Binding a helical WXG100 protein from Nocardioides

A site built from helices asks a binder to cover a long stretch of hydrocarbon and aromatic side chains while accommodating the polar groups among them. Burying the former frees water, whereas burying the latter without a partner is costly. Here the site belongs to a WXG100 family type VII secretion target from Nocardioides, and the binder is an 87-residue helical miniprotein. All structures and binding effects are computed rather than measured.

Target sequence: MTLQAELAALDRASQQIGQIRAGLVDEHTTLKTQVDDLLDARWSGEAAEQFRTAWTQWCQGMSDVLSGLGLESAAIAATRAELAGTDRDRADAAQALHQRLTDRLG

Starting binder: MSSSEKAKKEAKLAKMLIEVLGKGQKGMKELSKLIKKLEAVISGSDSDISSEERSKKREELIKKIKEAFKEQEGLMRQILELMKELA

Predicted complex (target, then binder):
């Protein structure tokens, strides 16, 4: 697999992760509304307390996942740009050096 | 590690992450359905059902929701581990 093919795969992955994150944010928001409605039904007792505890733990985990996905999508995009830019910089530097040597000797 | 090897490794880990995220999305949709059903039972939308039937439905749904939360937490751990590998 060529470097260009691998960079394209990274670009697709970054876009897919960003799209999935956006979908999870939407679904999480919908779910919060549903749970708020459930808790507003004046549900109480041991079962309600256990549910609320599990829900709170789940929300903390989801918040961590969503934060991580935002950072990871950006990190993959930055890695892709770095690897593509490094190749161009090396080629440009070689071209520039060759031009300067030609000008000096010529 | 060469730029090609680095890109290949990152792409593979990203594919694994995307796969686990897909399982997470399916699980969230199932959780949403279960929570809607539980809200209807608790709010009394099924007023034709006996108090005993309502209590059994509530208990069954709570059990399914607890199991769904545990499954989701396991997927979240896998997601977080994969993100560490990508970092």
């Amino acid at each position: 697999m060529t470097l260009q093919a691998e960079l394209a795969a990274l670009d697709r992955a970054s876009q897919q992760i960003g799209q999935i994150r956006a979908g999870l944010v939407d679904e999480h928001t919908t779910l919060k509304t549903q749970v708020d409605d459930l808790l507003d039904a004046r549900w109480s007792g041991e079962a309600a307390e256990q549910f609320r505890t599990a829900w709170t733990q789940w929300c903390q985990g989801m918040s961590d996942v969503l934060s991580g996905l935002g950072l990871e999508s950006a990190a993959i995009a930055a890695t892709r740009a770095e690897l593509a830019g490094t190749d161009r910089d090396r080629a440009d530097a070689a071209q520039a050096l060759h031009q300067r040597l030609t000008d000096r000797l010529g | 590690m060469s730029s090609s090897e680095k890109a290949k490794k990152e792409a593979k880990l990203a594919k694994m992450l995307i796969e686990v995220l897909g399982k997470g999305q399916k699980g969230m949709k199932e959780l949403s359905k279960l929570i809607k059903k539980l809200e209807a039972v608790i709010s009394g939308s099924d007023s034709d059902i006996s108090s005993e039937e309502r209590s059994k439905k509530r208990e069954e749904l709570i059990k399914k929701i607890k199991e769904a939360f545990k499954e989701q937490e396991g997927l979240m751990r896998q997601i977080l581990e994969l993100m560490k590998e990508l970092a």

Initially, binder Met28 in the first helix and Met76 in the second both rest against target Trp58 and Met62. Each design makes replacements in the running best, at first this starting binder.

For the Leu38Ala variant, binding probably persists about unchanged. The binder's first-helix leucine has no lasting contact, and alanine only grazes the target's own Leu38. The binder shifts and gains hydrophobic contacts elsewhere, to no evident advantage. The starting binder is retained.

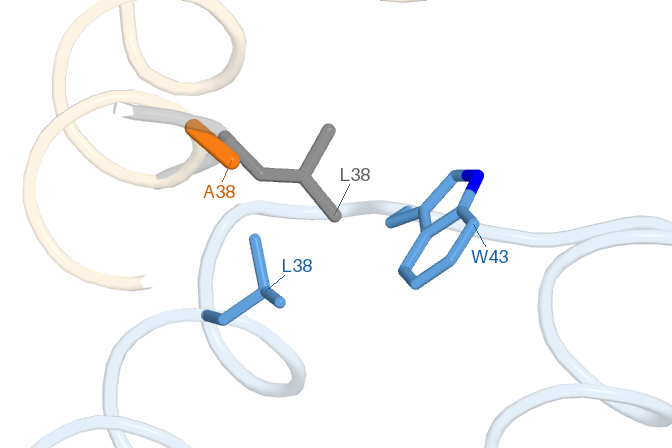
Leu38Ala near target Leu38 and Trp43, with the old side chain gray, the new one orange and target residues blue. Dashes in these pictures mark polar contacts in a single prediction; some don't hold up in repeat predictions, and the text doesn't count them.

Leu38Phe with Arg58Thr appears inconsequential for predicted binding. The phenyl ring reaches target Leu38 and Trp43, while second-helix position 58 stays unengaged. The binder moves, and its Glu39 pairs with target Arg42. The contacts do not explain the lack of gain, and neither replacement is kept.

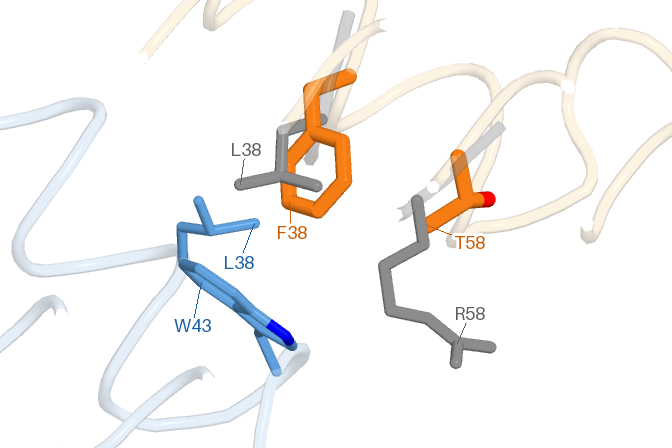
Leu38Phe and Arg58Thr, with target Leu38 and Trp43.

The predicted affinity conferred by Leu38Gly with Ile42Val trails that of the running best. Neither original residue is engaged; glycine now brushes target Leu38 and valine lies against it. Glycine may loosen the helix, and the shifted binder brings its Glu39 near the like charge of target Asp37. Both replacements are dropped.

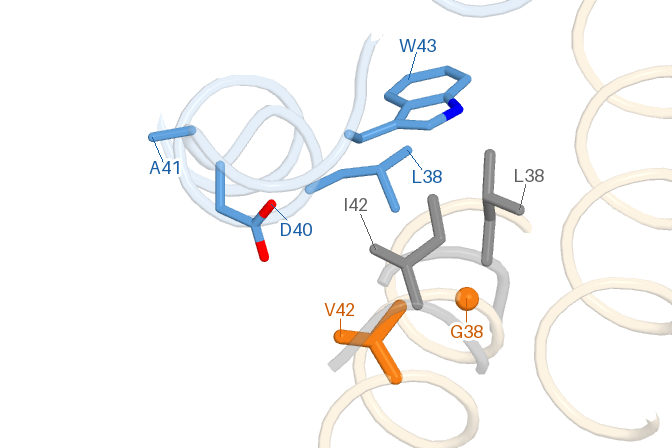
Leu38Gly and Ile42Val, with target Leu38, Ala41 and Trp43.

Given Glu39Gln and Ile42Glu, the variant is expected to fall short of the running best. Neither position has a steady contact beforehand, and the variant cannot be placed reliably. A carboxylate may be unwelcome near target Leu38 and Trp43, but the two effects cannot be separated. The pair is discarded.

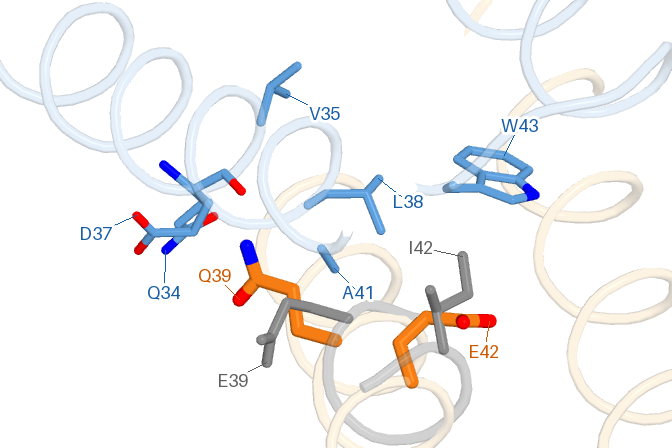
Glu39Gln and Ile42Glu laid onto the earlier design's pose, near target Asp37, Leu38 and Trp43.

In the Ser3Ile and Ala14Lys variant, the binder's modelled hold is stronger. Two unengaged first-helix positions now reach the target, Ile3 meeting its Leu3 and Thr102. Lys14 lays its hydrocarbon stem along target Ala13 and Ile17 and hydrogen-bonds to Ser14, despite nearby Arg104. As the binder shifts, its Glu10 and Ala11 meet target Leu10, and Glu10 pairs with that arginine. The longer interface plausibly explains the gain, and this design becomes the running best.

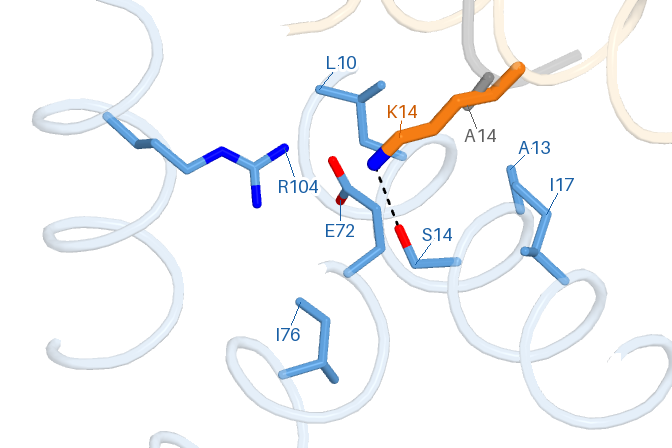
Ala14Lys among target Ala13, Ser14, Ile17, Glu72 and Arg104.

The computed binding call for Ser32Thr with Ile35Leu is a large loss. Midway along the first helix, Ser32 hydrogen-bonds to target Gln34, and Ile35 sits against Gln34 and Val35. The variant has no dependable placement. Both replacements preserve chemical class but alter branching, which suggests a sensitivity to shape at one or both positions. Neither is kept.

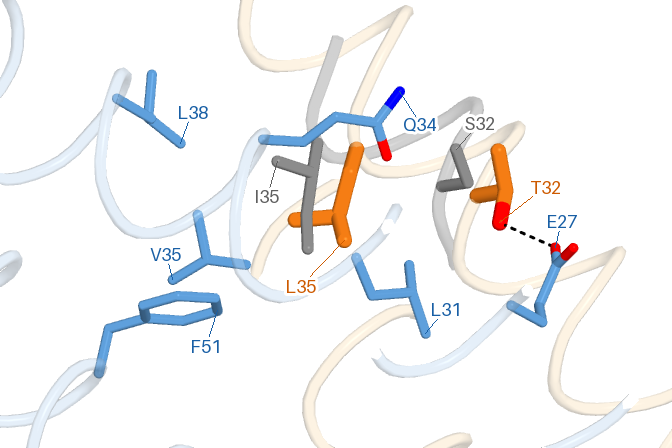
Ser32Thr and Ile35Leu, with target Leu31, Gln34 and Val35.

For the Val20Lys and Gly24Ala variant, binding probably improves. Neither first-helix position touches the target steadily, before or after, although binder Ile35 gains contact with target Phe51. The benefit may be indirect, since lysine and alanine favor a helix more than valine and glycine do. Both enter the running best.

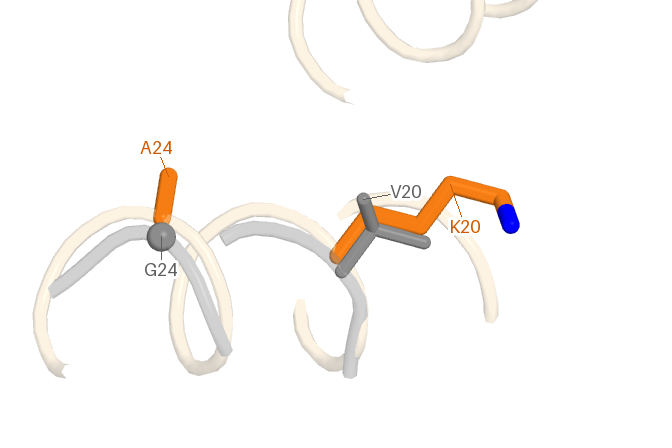
Val20Lys and Gly24Ala, with no target residue close enough to be drawn.

Leu17Phe with Ile18Leu appears severely detrimental to predicted binding. In the first helix, Leu17 meets target Ile17, while Ile18 spans target Ala13, Gln16, Ile17 and Ile20. The variant yields no trustworthy complex. The ring may crowd the facing helices, though this design alone cannot assign blame. The pair is rejected.

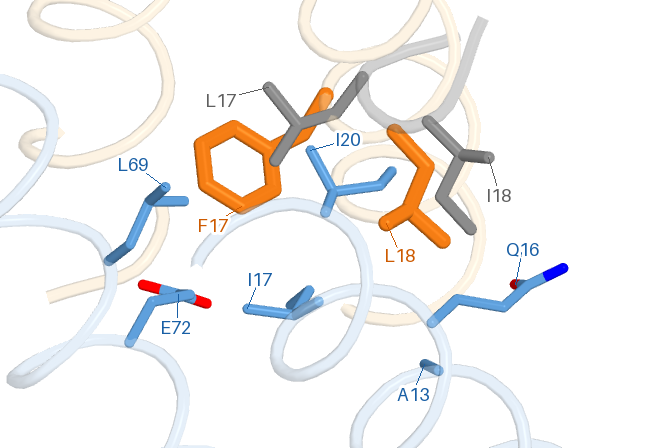
Leu17Phe and Ile18Leu, with target Ala13, Ile17, Ile20 and Leu69.

The predicted affinity conferred by Leu31Phe exceeds that of the running best. The binder's first-helix leucine only skims target Leu31 and Trp58, whereas phenylalanine settles against both and also reaches Phe51 and Trp55. Its broad ring apparently fills an aromatic hollow too large for leucine. Binder Gln25 and Met28 also gain contacts with target Glu27 and Leu31, respectively. Phe31 is carried forward.

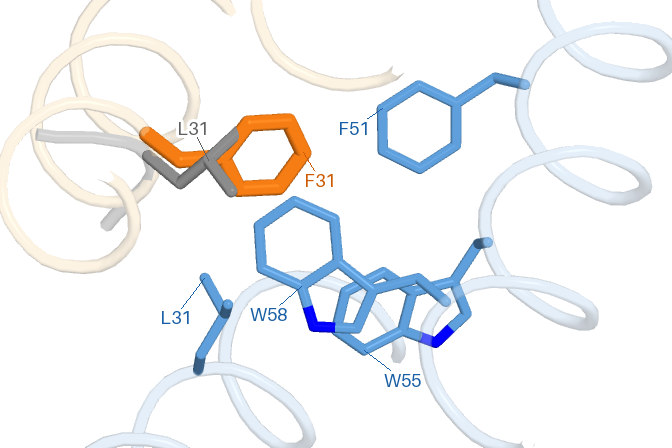
Leu31Phe among target Leu31, Phe51, Trp55 and Trp58.

Given Ser32Ile, the variant is expected to bind less well than the running best. Isoleucine trades the hydrogen bond to target Gln34 for contact with target Leu31. Binder Met28 loses that leucine, and Phe31 loses target Phe51. The branched chain seems to displace its neighbors as well as remove a polar link, so serine stays.

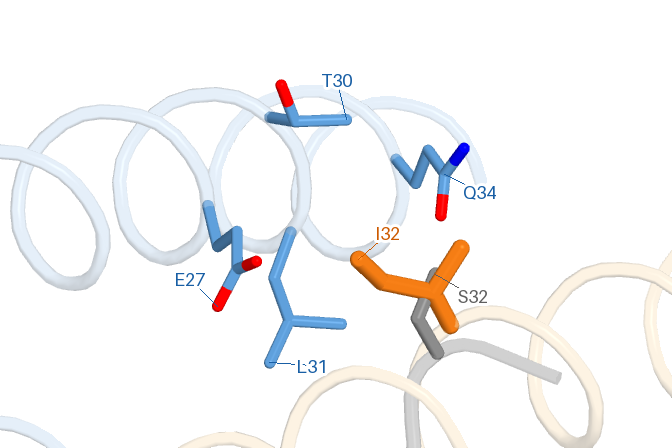
Ser32Ile beside target Glu27, Leu31 and Gln34.

In the Leu17Tyr variant, the modelled hold is much weaker. Binder Leu17 makes only light contact with target Ile17 and Leu69, yet with tyrosine the binder cannot be positioned credibly. Together with the phenylalanine result, this suggests too little room for a ring, however slight the leucine's contact looks. Leucine is retained.

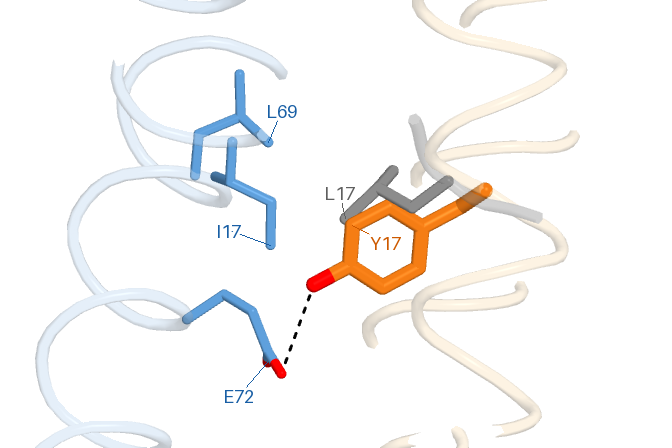
Leu17Tyr near target Ile17, Leu69 and Glu72.

The computed binding call for Glu10Met with Leu80Phe is a loss. Binder position 10 leaves target Leu10 for Leu105. In the second helix, Leu80 lies against target Asp64 and Val65, but phenylalanine merely grazes Asp64, and binder Met76 loses target Trp58 and Gly61. The ring may lever this helix away, though methionine could also contribute. Neither is adopted.

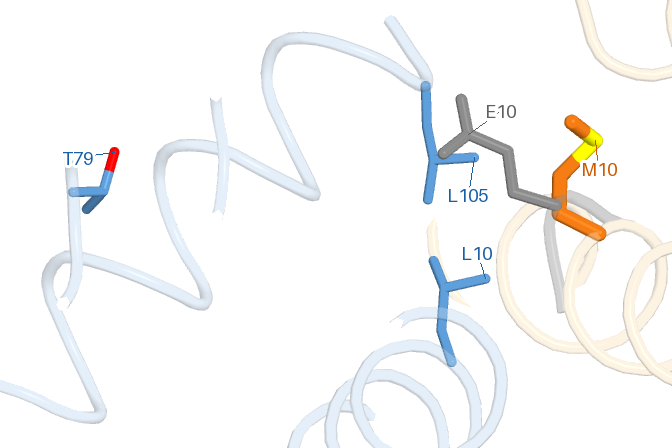
Glu10Met, with target Leu10, Thr79 and Leu105.

For the Leu21Ile and Gln25Val variant, binding probably deteriorates sharply. Binder Leu21 bridges target Ile20 and Leu69, while Gln25 rests on target Leu24 and hydrogen-bonds to Glu27. No reliable complex emerges with the replacements. Valine cannot form that bond, and both new side chains branch close to the backbone, which may strain the first helix. Both are dropped.

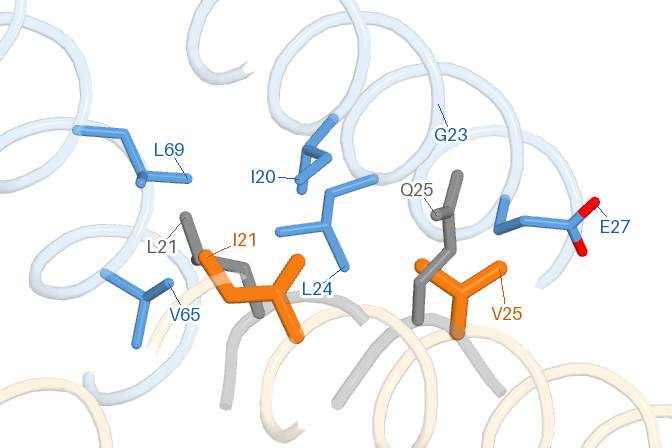
Leu21Ile and Gln25Val, with target Ile20, Leu24, Glu27 and Leu69.

Glu10Ala with Met76Phe appears to leave predicted binding much as it is. Alanine still touches target Leu10, so the carboxylate seems dispensable. Phenylalanine covers the same target residues as methionine, Trp58, Gly61, Met62 and Val65, while binder Gln25 loses its link to target Glu27. The running best stands.

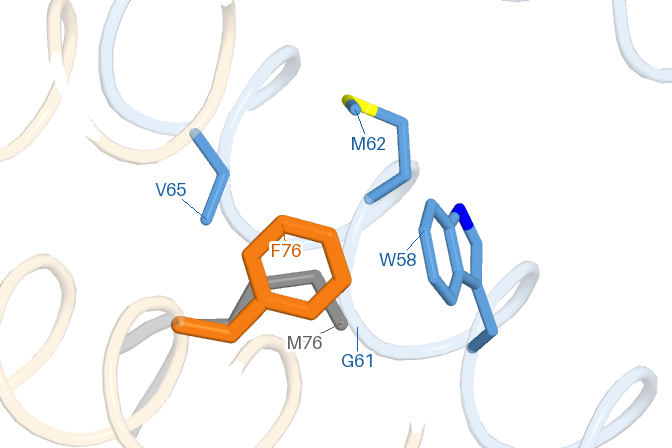
Met76Phe against target Trp58, Gly61, Met62 and Val65.

The predicted affinity conferred by Ala11Met with Ile18Leu roughly equals that of the running best. Methionine extends the contact with target Leu10 to Ala9 and Ala13, while leucine keeps target Ala13, Gln16 and Ile17 but loses Ile20. Tolerance of Leu18 here points to Phe17 as the likelier cause of the earlier loss. Neither replacement is taken up.

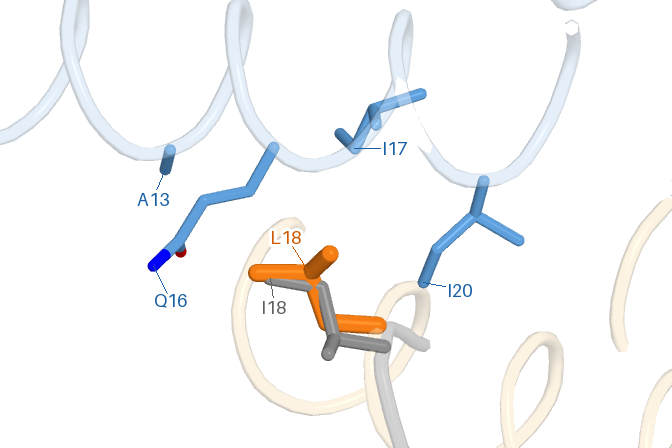
Ile18Leu beside target Ala13, Gln16, Ile17 and Ile20.

Given Glu10Asp and Phe69Leu, the variant is expected to fall far short of the running best. Aspartate scarcely reaches target Leu10. In the second helix, Phe69 contacts target Phe51, Ala54, Trp55 and Trp58, and leucine loses Trp55. Binder Phe31 and Ile35 also lose target Trp58 and Leu38, respectively. Since position 10 tolerates alanine, the missing ring is the likelier cause, although aspartate's poor helix propensity may contribute. Both are rejected.

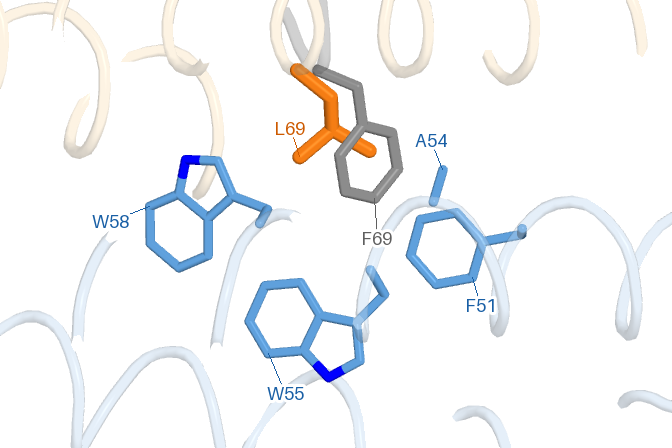
Phe69Leu among target Phe51, Ala54, Trp55 and Trp58.

In the Ser32Ile and Gln72Asp variant, the modelled hold is weaker. Isoleucine again exchanges the bond to target Gln34 for contact with target Leu31, and binder Phe31 loses target Phe51 and Trp55. In the second helix, Gln72 lies against target Trp58, whereas aspartate hydrogen-bonds to it. That bond does not rescue the design, and neither replacement is kept.

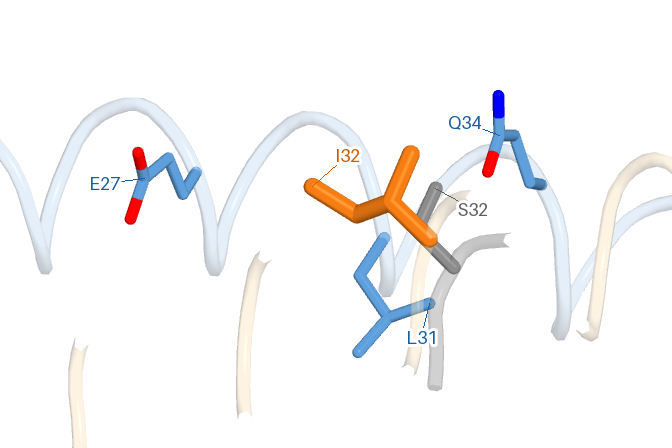
Ser32Ile, with target Glu27, Leu31 and Gln34.

The best design overall carries Ser3Ile, Ala14Lys, Val20Lys, Gly24Ala and Leu31Phe. It has a confidently modelled interface and is predicted to bind far better than the starting binder.

Final binder: MSISEKAKKEAKLKKMLIEKLGKAQKGMKEFSKLIKKLEAVISGSDSDISSEERSKKREELIKKIKEAFKEQEGLMRQILELMKELA

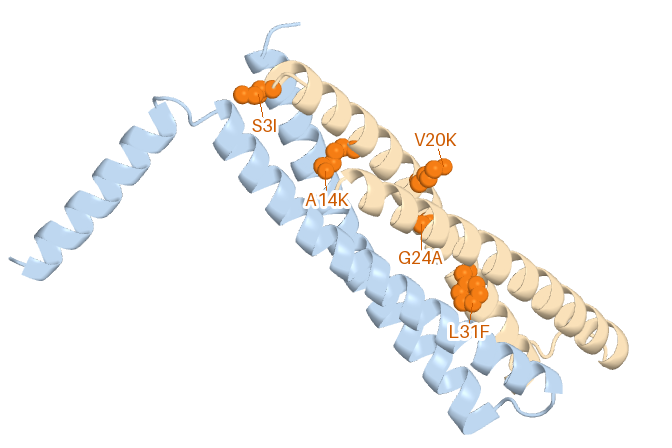
The whole final complex, with the target pale blue, the binder pale orange and side chains that differ from the start as orange spheres.

For this target, the predictions favor aromatic rings at binder position 31 and probably 69, facing target Phe51, Trp55 and Trp58. Hydrophobic side chains at binder positions 28, 35, 76 and 80 surround them, with methionine or phenylalanine acceptable at 76. Farther along, the predictions favor aliphatic residues at binder positions 17, 18 and 21 against target Ile17, Ile20 and Leu69. Lys14, introduced together with Ile3, adds a nonpolar stem and, in the final complex, a salt bridge to target Glu72. Binder Ser32 and Gln25 supply hydrogen bonds to target Gln34 and Glu27, and helix-forming residues seem useful away from the interface.

The predictions disfavor rings at binder position 17 and a bulky, branched residue at 32. Less certainly, because these replacements come in pairs, they disfavor shrinking Phe69, enlarging Leu80, placing glycine at 38 or glutamate at 42, and altering the branching at 21, 25 or 35.